Mutating a minibinder against an Algoriphagus acyl-CoA thioester hydrolase

The starting design is a 63-residue minibinder that rests a helix and a strand against loops of its target, an acyl-CoA thioester hydrolase from Algoriphagus. All structures and mutation effects here are computed predictions, not measurements.

Target sequence: MKYIEDVILVNIRFSEVDSLGIVWHGNYLKFFEDGRESLGLKYGMSYHDLYDNKLILPIVETNLKFKSVLKFGHVARLVTQLQFSKAAKVIYKYTVYNETTGKLAAVGETTQVFVNEEMELQLITPPVFEDWKAKQIWLEK

Starting binder sequence: NLDDYDRESYDDGLDSLEDHGYRLREILSLRIDRRGNARLFIRARDDDGITDMRVSFPLRRRR

In silico complex, binder last:
């Protein structure tokens, strides 16, 4: 299994928690979005690069498993991994650690596809994205 | 005009539909744009049922 990765720290904000001080589950999707952008900036396929290349990447599937809570005042460590794929899909895996408690907080996965400006599903990966993938040094685990 | 294009590139493009979890049931329309992309409106099946959807992929010209 090949991937490239990036790590960010997330300070849990008051606006991100419920009345018990526990992160509302929907905010994990925002954390994941931040992780994807940080990875993109690191490897040269940021949101800006996608926009400039007319790459439109809607999410078509999201999976999330919650293992322990994140609370207001906690720090989360988000590991975002872009999976290598030959198919016209962009698959990210996410691991969220509660850096404050040392526990695994959540694991997730998102799948994106390519569409053109007419919202037609692109069955073949756009050449600019294929070229970018070919330039990366992929890790194995 | 499909005759100007490599048939294998068309077949390979449509076969990629399975990578997205769809099985082709019917081609409702097909056109080729000026850049050589196949643009299709199809009826396809996945685990959730049958849907009509627009797809596209590039074709290669015949040598």
């Amino acid at each position: 299994m090949k991937y490239i990765e990036d790590v960010i720290l997330v300070n849990i904000r008051f606006s991100e928690v419920d009345s018990l001080g526990i992160v509302w589950h929907g905010n994990y999707l925002k954390f994941f979005e931040d992780g994807r952008e940080s990875l993109g900036l690191k490897y040269g396929m940021s949101y800006h690069d996608l926009y400039d290349n007319k790459l439109i990447l809607p999410i078509v599937e999201t999976n999330l498993k919650f293992k322990s809570v994140l609370k207001f005042g906690h720090v989360a460590r988000l590991v975002t991994q872009l999976q290598f794929s030959k198919a016209a899909k962009v698959i990210y895996k996410y691991t969220v650690y509660n850096e404050t408690t040392g526990k695994l907080a959540a694991v997730g996965e998102t799948t994106q596809v390519f569409v053109n400006e007419e919202m037609e599903l692109q069955l073949i990966t756009p050449p600019v994205f294929e070229d970018w993938k070919a330039k990366q040094i992929w890790l194995e685990k | 005009n499909l005759d100007d294009y490599d048939r294998e590139s068309y077949d390979d493009g449509l076969d990629s539909l399975e990578d997205h979890g769809y099985r082709l049931r019917e081609i409702l329309s097909l056109r080729i744009d000026r850049r050589g992309n196949a643009r299709l409106f199809i009826r396809a099946r996945d685990d959730d049922g049958i849907t009509d959807m627009r797809v596209s992929f590039p074709l290669r010209r015949r040598r």

On the binder's third strand, Arg54 and Ser56 make backbone hydrogen bonds with target Leu121, and Ser56 also bonds with target Gln122 and Leu123. Binder Val55, Phe57 and Pro58 together cover target Leu121, Leu123 and Ile124. From the binder's first helix, Ser16 and Leu17 meet target Leu123, Asp19 touches target Ala87 and has a backbone hydrogen bond with target Lys89, and His20 lies against target Ala88, Lys89 and Leu121. Binder Arg39, on the second strand, forms salt bridges with target Glu118 and Glu120.

Trial 1. For binder Asp47 to Glu, predicted binding to the target is about steady. This loop position has no lasting target contact with either side chain, and the mutation keeps the charge while adding one carbon. The starting design remains the current lead.

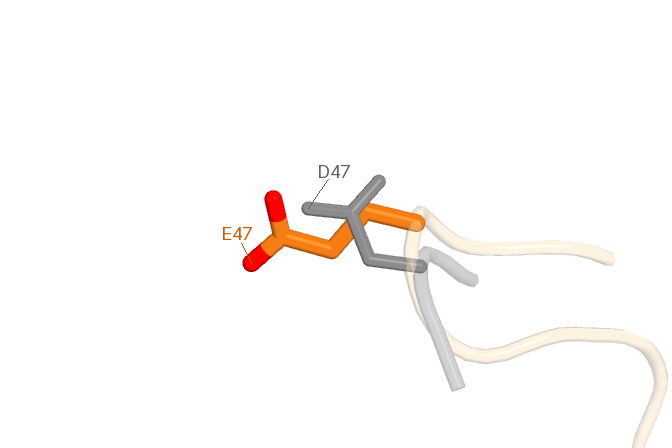
Binder Asp47 to Glu, old side chain gray and new orange; target residues, blue in close-ups, are too distant to be drawn. These views use one predicted model apiece and draw its polar contacts as dashes; some don't hold up in repeat predictions, and the text doesn't count them.

Trial 2. The binder is changed by Ser16 to Ala, and what follows for modelled binding is enhancement. Both residues sit against target Leu123. Losing the hydroxyl probably gives that leucine a better nonpolar partner, and alanine also tends to stabilize helices. Ala16 enters the current lead.

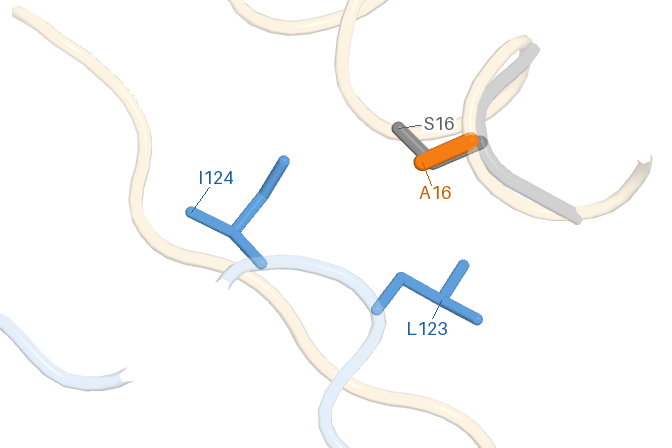
Binder Ser16 to Ala, with target Leu123 and Ile124.

Trial 3. If we introduce Phe57 to Asp, we see far looser predicted binding. In the current lead, this strand residue covers target Leu123 and Ile124, whereas the variant cannot be placed reliably on the target. A likely reason is that a short, charged group pays to shed water and gains little from these hydrocarbon side chains. Phe57 stays.

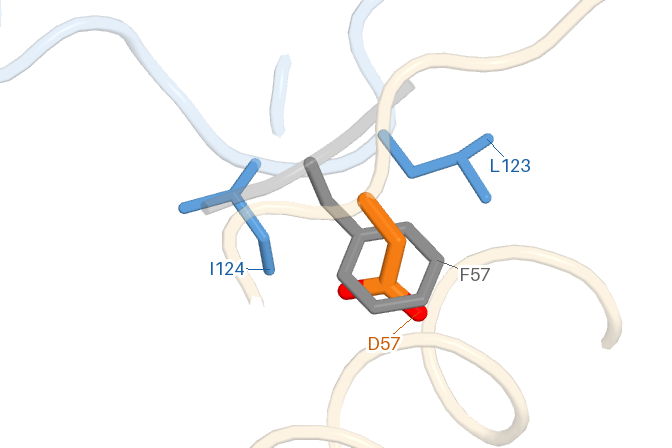
Binder Phe57 to Asp, overlaid on the earlier pose, with target Leu123 and Ile124.

Trial 4. Put simply, Leu17 to Trp, Arg39 to Gln and Phe57 to Trp are predicted to make this binder stick much less tightly. Binder Leu17 and Phe57 both adjoin target Leu123, where two tryptophans may be too bulky, and glutamine lacks the charge to pair with target Glu118 and Glu120. No dependable pose emerges, and the three effects cannot be separated. None of the mutations is kept.

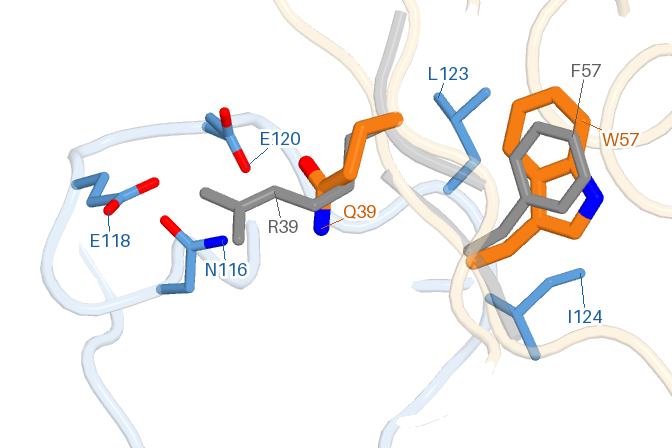
Binder Arg39 to Gln and Phe57 to Trp, overlaid on the earlier pose, with target Glu118, Glu120, Leu123 and Ile124.

Trial 5. Computed affinity for His20 to Phe, Arg54 to Gln and Phe57 to Lys: a steep decline from the current lead. Beforehand, binder His20 contacts target Ala88, Lys89, Val113 and Leu121, and binder Arg54 lies along target Glu120. Afterward, the binder's placement is uncertain. A charge facing target Leu123 and Ile124 from position 57 is a plausible cause, as in trial 3, but it is not isolated here. The set is dropped.

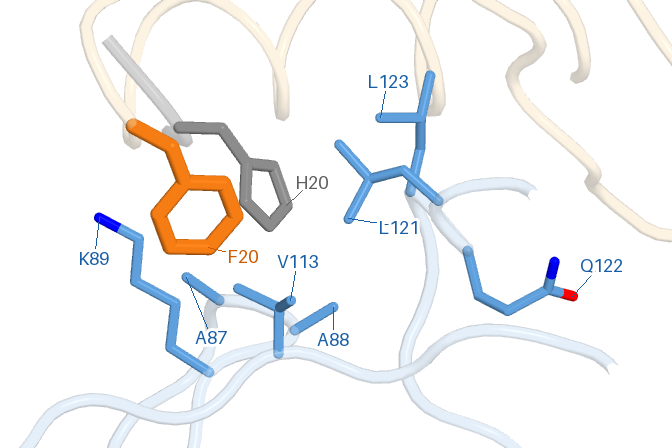
Binder His20 to Phe, overlaid on the earlier pose, with target residues including Ala88, Lys89, Val113 and Leu121.

Trial 6. The binder bearing Val55 to His falls far below the current lead in predicted binding. The valine, well suited to a strand, nestles against target Leu121 and Leu123, while the histidine variant has no convincing bound arrangement. Its larger, more polar ring probably fits poorly against the two leucines. Val55 stays.

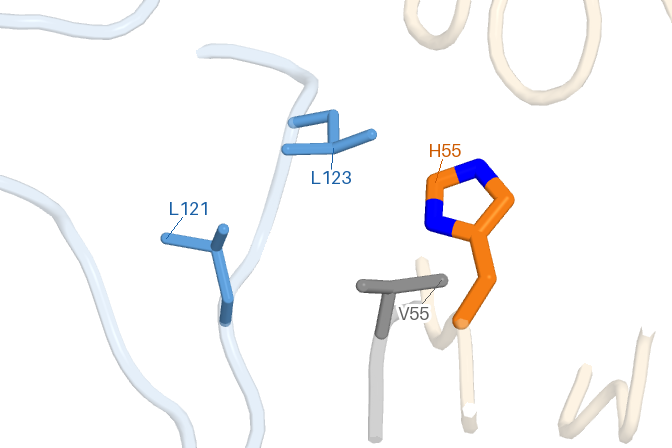
Binder Val55 to His, with target Leu121 and Leu123.

Trial 7. For Ala16 to Glu, computed binding is lower. The glutamate still reaches target Leu123, so the cost seems to lie in bringing a longer, charged side chain to a nonpolar spot. That fits the earlier preference for alanine over serine, and Ala16 is retained.

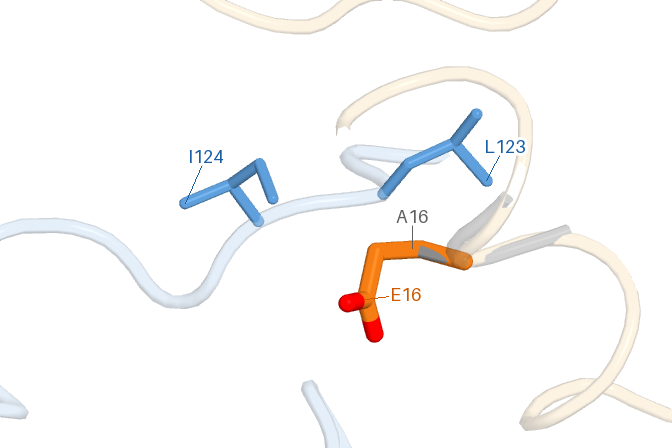
Binder Ala16 to Glu, with target Leu123 and Ile124.

Trial 8. The binder is changed by Met53 to Leu, and a gain in predicted binding follows. Either side chain only grazes target Leu121 from the third strand, so the contacts do not explain the gain. Leu53 joins Ala16 in the current lead.

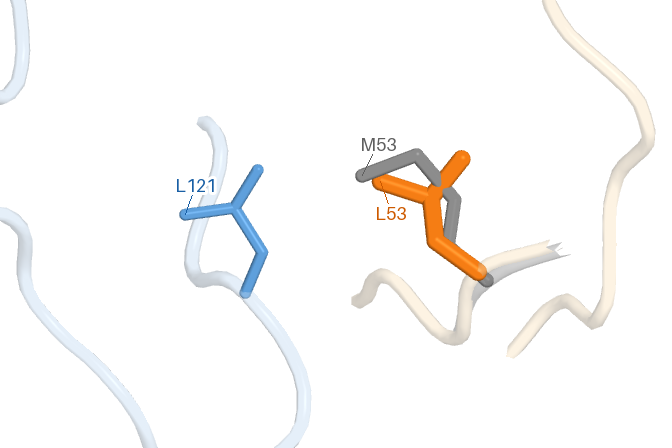
Binder Met53 to Leu, with target Leu121.

Trial 9. If we introduce Asp11 to Glu, His20 to Asn and Phe57 to Leu, we see much looser modelled binding. Binder position 11 remains off the interface. Asn20 trades the histidine's packing for hydrogen bonds with target Lys89 and Leu123, and binder Asp19 loses its own bond to Lys89. Leu57 gives up target Ile124 and only brushes Leu123. Thinner packing at two sites may explain the drop. The current lead is unchanged.

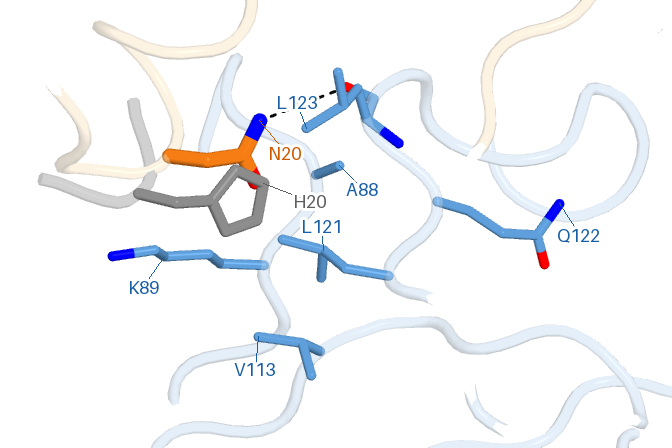
Binder His20 to Asn, with target residues including Ala88, Lys89, Val113 and Leu123.

Trial 10. Put simply, Asp19 to Thr, Val55 to Ala and Phe57 to Val are expected to make the binder hold far less tightly. Thr19 and Ala55 keep their predecessors' target partners, but Val57 no longer settles on target Leu123 or Ile124. Shrinking two neighboring side chains on one face of the strand probably leaves that patch poorly covered. All three are set aside.

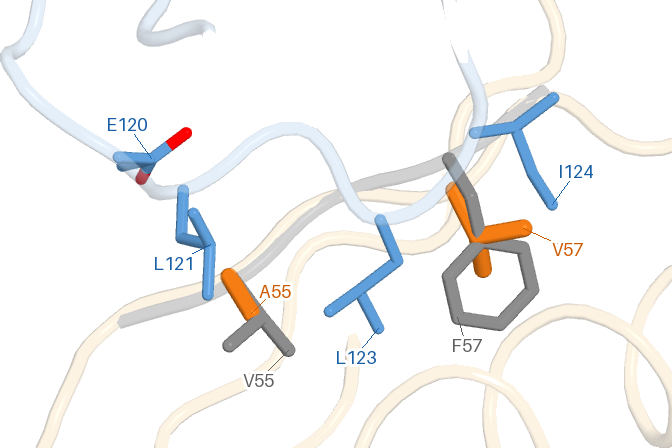
Binder Val55 to Ala and Phe57 to Val, with target Glu120, Leu121, Leu123 and Ile124.

Trial 11. Predicted affinity for His20 to Phe alone: an improvement over the current lead. The new ring keeps the contacts with target Ala88, Lys89, Val113 and Leu121 and adds Leu123. A slightly larger, nonpolar ring appears to fill this mostly hydrophobic pocket better. The loss in trial 5 therefore probably involves the accompanying mutations. Phe20 is carried forward.

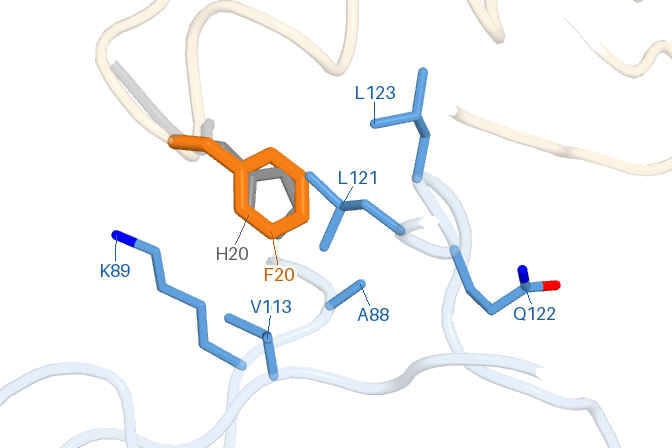
Binder His20 to Phe, with target Ala88, Lys89, Val113, Leu121, Gln122 and Leu123.

Trial 12. The binder bearing Tyr22 to Val, Arg39 to Asn and Phe57 to Val is predicted to underperform the current lead by a wide margin. Loop residue 22 loses its faint touch on target Leu121. Asn39 contacts target Glu120 but forfeits both salt bridges, and Val57 keeps target Leu123 without Ile124. Lost charge pairing and lost nonpolar cover could both contribute. Nothing is adopted.

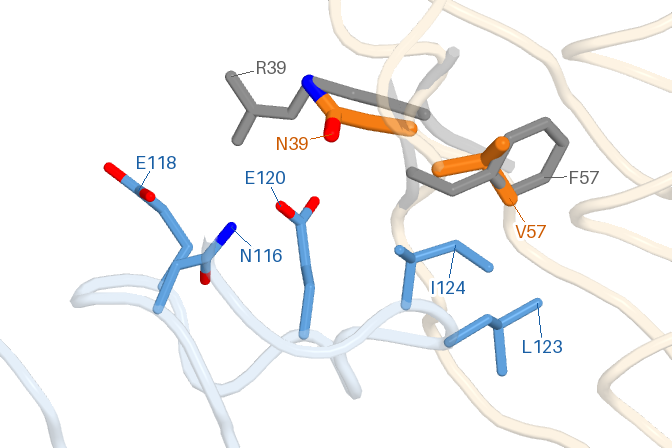
Binder Arg39 to Asn and Phe57 to Val, with target Glu118, Glu120, Leu123 and Ile124.

Trial 13. For Asp12 to Tyr, Leu30 to Glu and Thr51 to Val, modelled binding is higher. On the helix, Tyr12 leans on target Ile124, where the aspartate has no stable partner. Strand positions 30 and 51 are off the interface before and after. The added aromatic contact is the most visible explanation, though the other mutations could act through the binder's fold. All three enter the current lead.

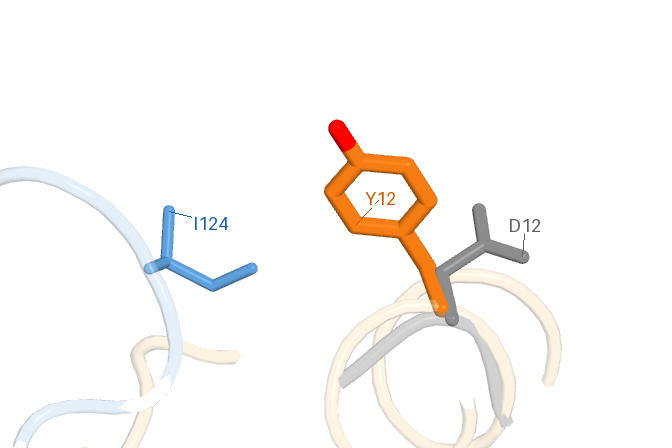
Binder Asp12 to Tyr, with target Ile124.

Trial 14. The binder is changed by Tyr22 to Met, Ser56 to Leu and Phe57 to Trp, and predicted binding is severely impaired. Met22 loses the light contact with target Leu121, against which binder Leu53 now packs. Leu56 gains contact with target Glu120 and Gln122 but loses the backbone hydrogen bond to target Leu123, although Trp57 still touches that leucine. The bulkier pair may disturb the strand's alignment. The current lead stands.

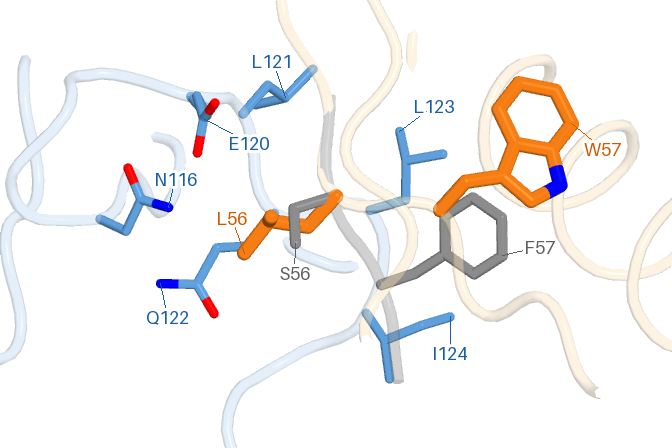
Binder Ser56 to Leu and Phe57 to Trp, with target Asn116 and Glu120 through Ile124.

Trial 15. If we introduce Phe20 to Met, Arg54 to His and Ser56 to His, computed binding becomes far looser. Both histidines preserve the backbone pairing, and His56 adds packing and a hydrogen bond to target Asn116. However, Met20 misses target Leu123, binder Asp19 loses its bond to target Lys89, and binder Arg39 stops packing against target Glu120. These losses apparently outweigh the additions, and the variant is discarded.

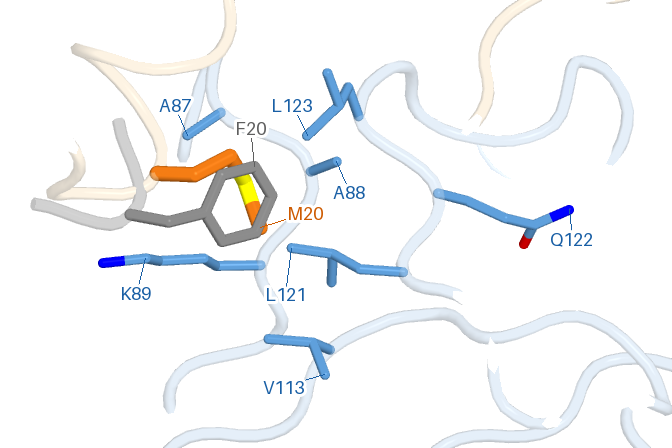
Binder Phe20 to Met, with target residues including Ala88, Lys89, Val113, Leu121 and Leu123.

Trial 16. Put simply, Phe20 to Asn greatly weakens the binder's predicted grip. Asparagine touches target Leu123 and hydrogen-bonds to its backbone, but leaves target Ala88, Lys89, Val113 and Leu121. Binder Asp19 also loses both its contacts, while binder Tyr22 settles onto Leu121. One polar bond seems a poor exchange for a filled pocket. Phe20 stays.

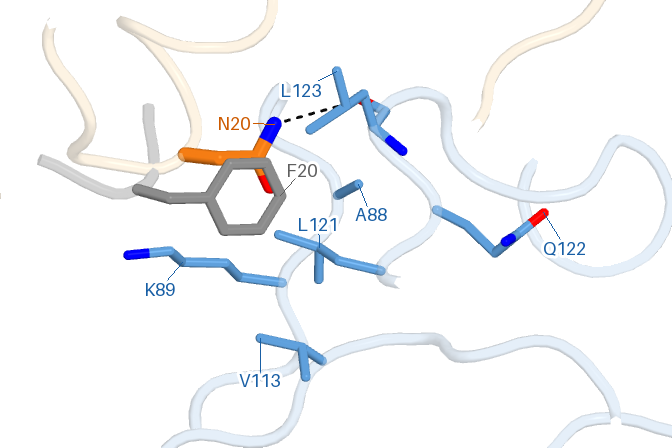
Binder Phe20 to Asn, with target Ala88, Lys89, Val113, Leu121, Gln122 and Leu123.

Trial 17. Modelled affinity for Phe20 to Arg: a large decline from the current lead. Arginine hydrogen-bonds to the backbone of target Ala88 and Gln122, but retains packing only with Ala88 and Leu121. Binder Asp19 again loses its bond to target Lys89, and binder Arg39 its packing on target Glu120. A flexible, charged chain probably cannot stand in for the nonpolar ring. The mutation is not kept.

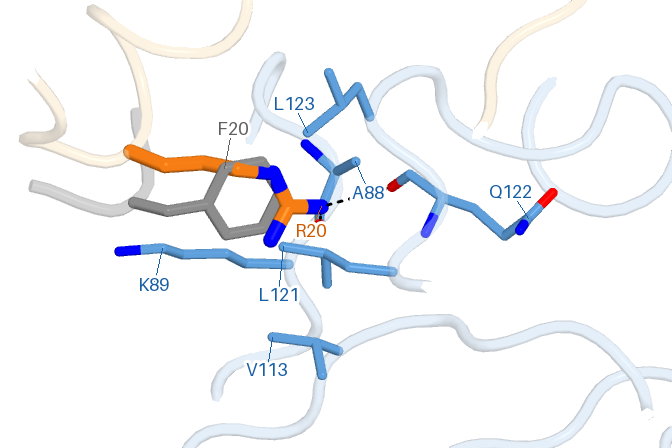
Binder Phe20 to Arg, with target Ala88, Lys89, Val113, Leu121, Gln122 and Leu123.

Trial 18. The binder bearing Asp11 to Glu, Gly13 to Ser and Asp48 to Arg performs much like the current lead in predicted binding. Positions 11 and 48 stay clear of the target. Gly13 only skims target Leu123 and Ile124, whereas Ser13 rests on Ile124 as binder Tyr12 lets go of it. The gain and loss may cancel. The current lead is retained.

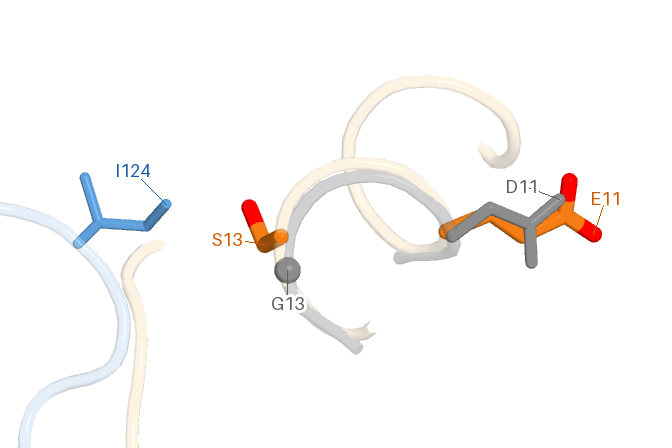
Binder Gly13 to Ser and Asp11 to Glu, with target Ile124.

Trial 19. For Tyr12 to Asp, Asp19 to Leu and Glu30 to Phe, predicted binding is much lower. Position 12 loses target Ile124, although binder Phe57, which lacks that contact in the current lead, regains it. Leu19 keeps the contacts with target Ala87 and Lys89, and position 30 still has none. Removing the tyrosine, or the negative charge near Lys89, could matter, but neither is tested alone. None is carried forward.

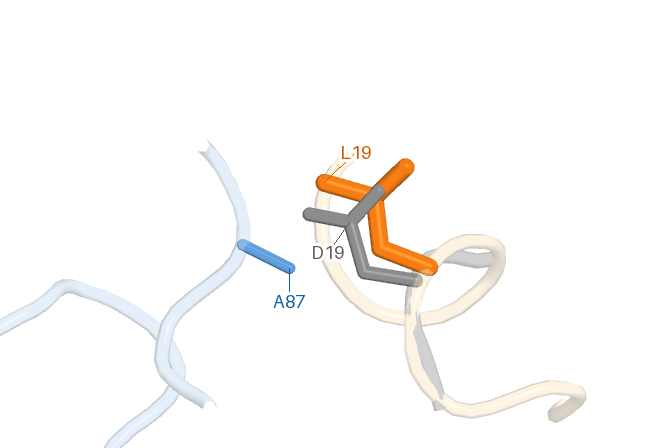
Binder Asp19 to Leu, with target Ala87.

The best design overall is the lead from trial 13, carrying Asp12 to Tyr, Ser16 to Ala, His20 to Phe, Leu30 to Glu, Thr51 to Val and Met53 to Leu. Its predicted binding is far better than the starting design's, and its interface is modelled with confidence.

Final binder sequence: NLDDYDRESYDYGLDALEDFGYRLREILSERIDRRGNARLFIRARDDDGIVDLRVSFPLRRRR

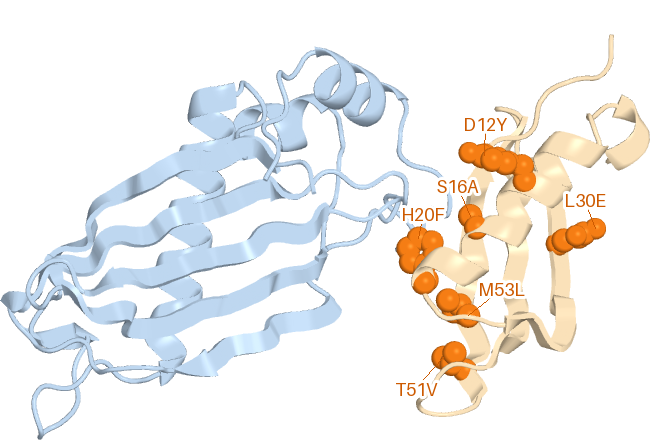
The final complex, with the target pale blue, the binder pale orange and side chains that differ from the start as orange spheres.

The predictions favor a binder that pairs a strand with the backbone of target Leu121 and Leu123 and surrounds those leucines and Ile124 with nonpolar side chains. On the binder's helix, single mutations support phenylalanine at 20, reaching across to target Ala88, Lys89 and Val113, and a small, nonpolar alanine at 16. On its third strand, they support Val55, Phe57 and, for unclear reasons, Leu53. Other binder features are tested only in combinations: Tyr12 and Leu17 on the hydrophobic patch, Asp19 beside target Lys89, Arg54 and a small Ser56 along the paired backbone, and a positive Arg39 opposite target Glu118 and Glu120. Binder Pro58 covers Ile124 but is never varied.

The predictions disfavor charge at binder positions 16, 20 and 57, histidine at 55, and giving up packing at 20 for hydrogen bonds. Every variant that replaces Phe57 fares far worse, even with another hydrophobic residue, though only aspartate is tried alone. Overall, they favor closely fitted nonpolar side chains at the center, intact backbone pairing, and charges placed where the target offers an opposite one.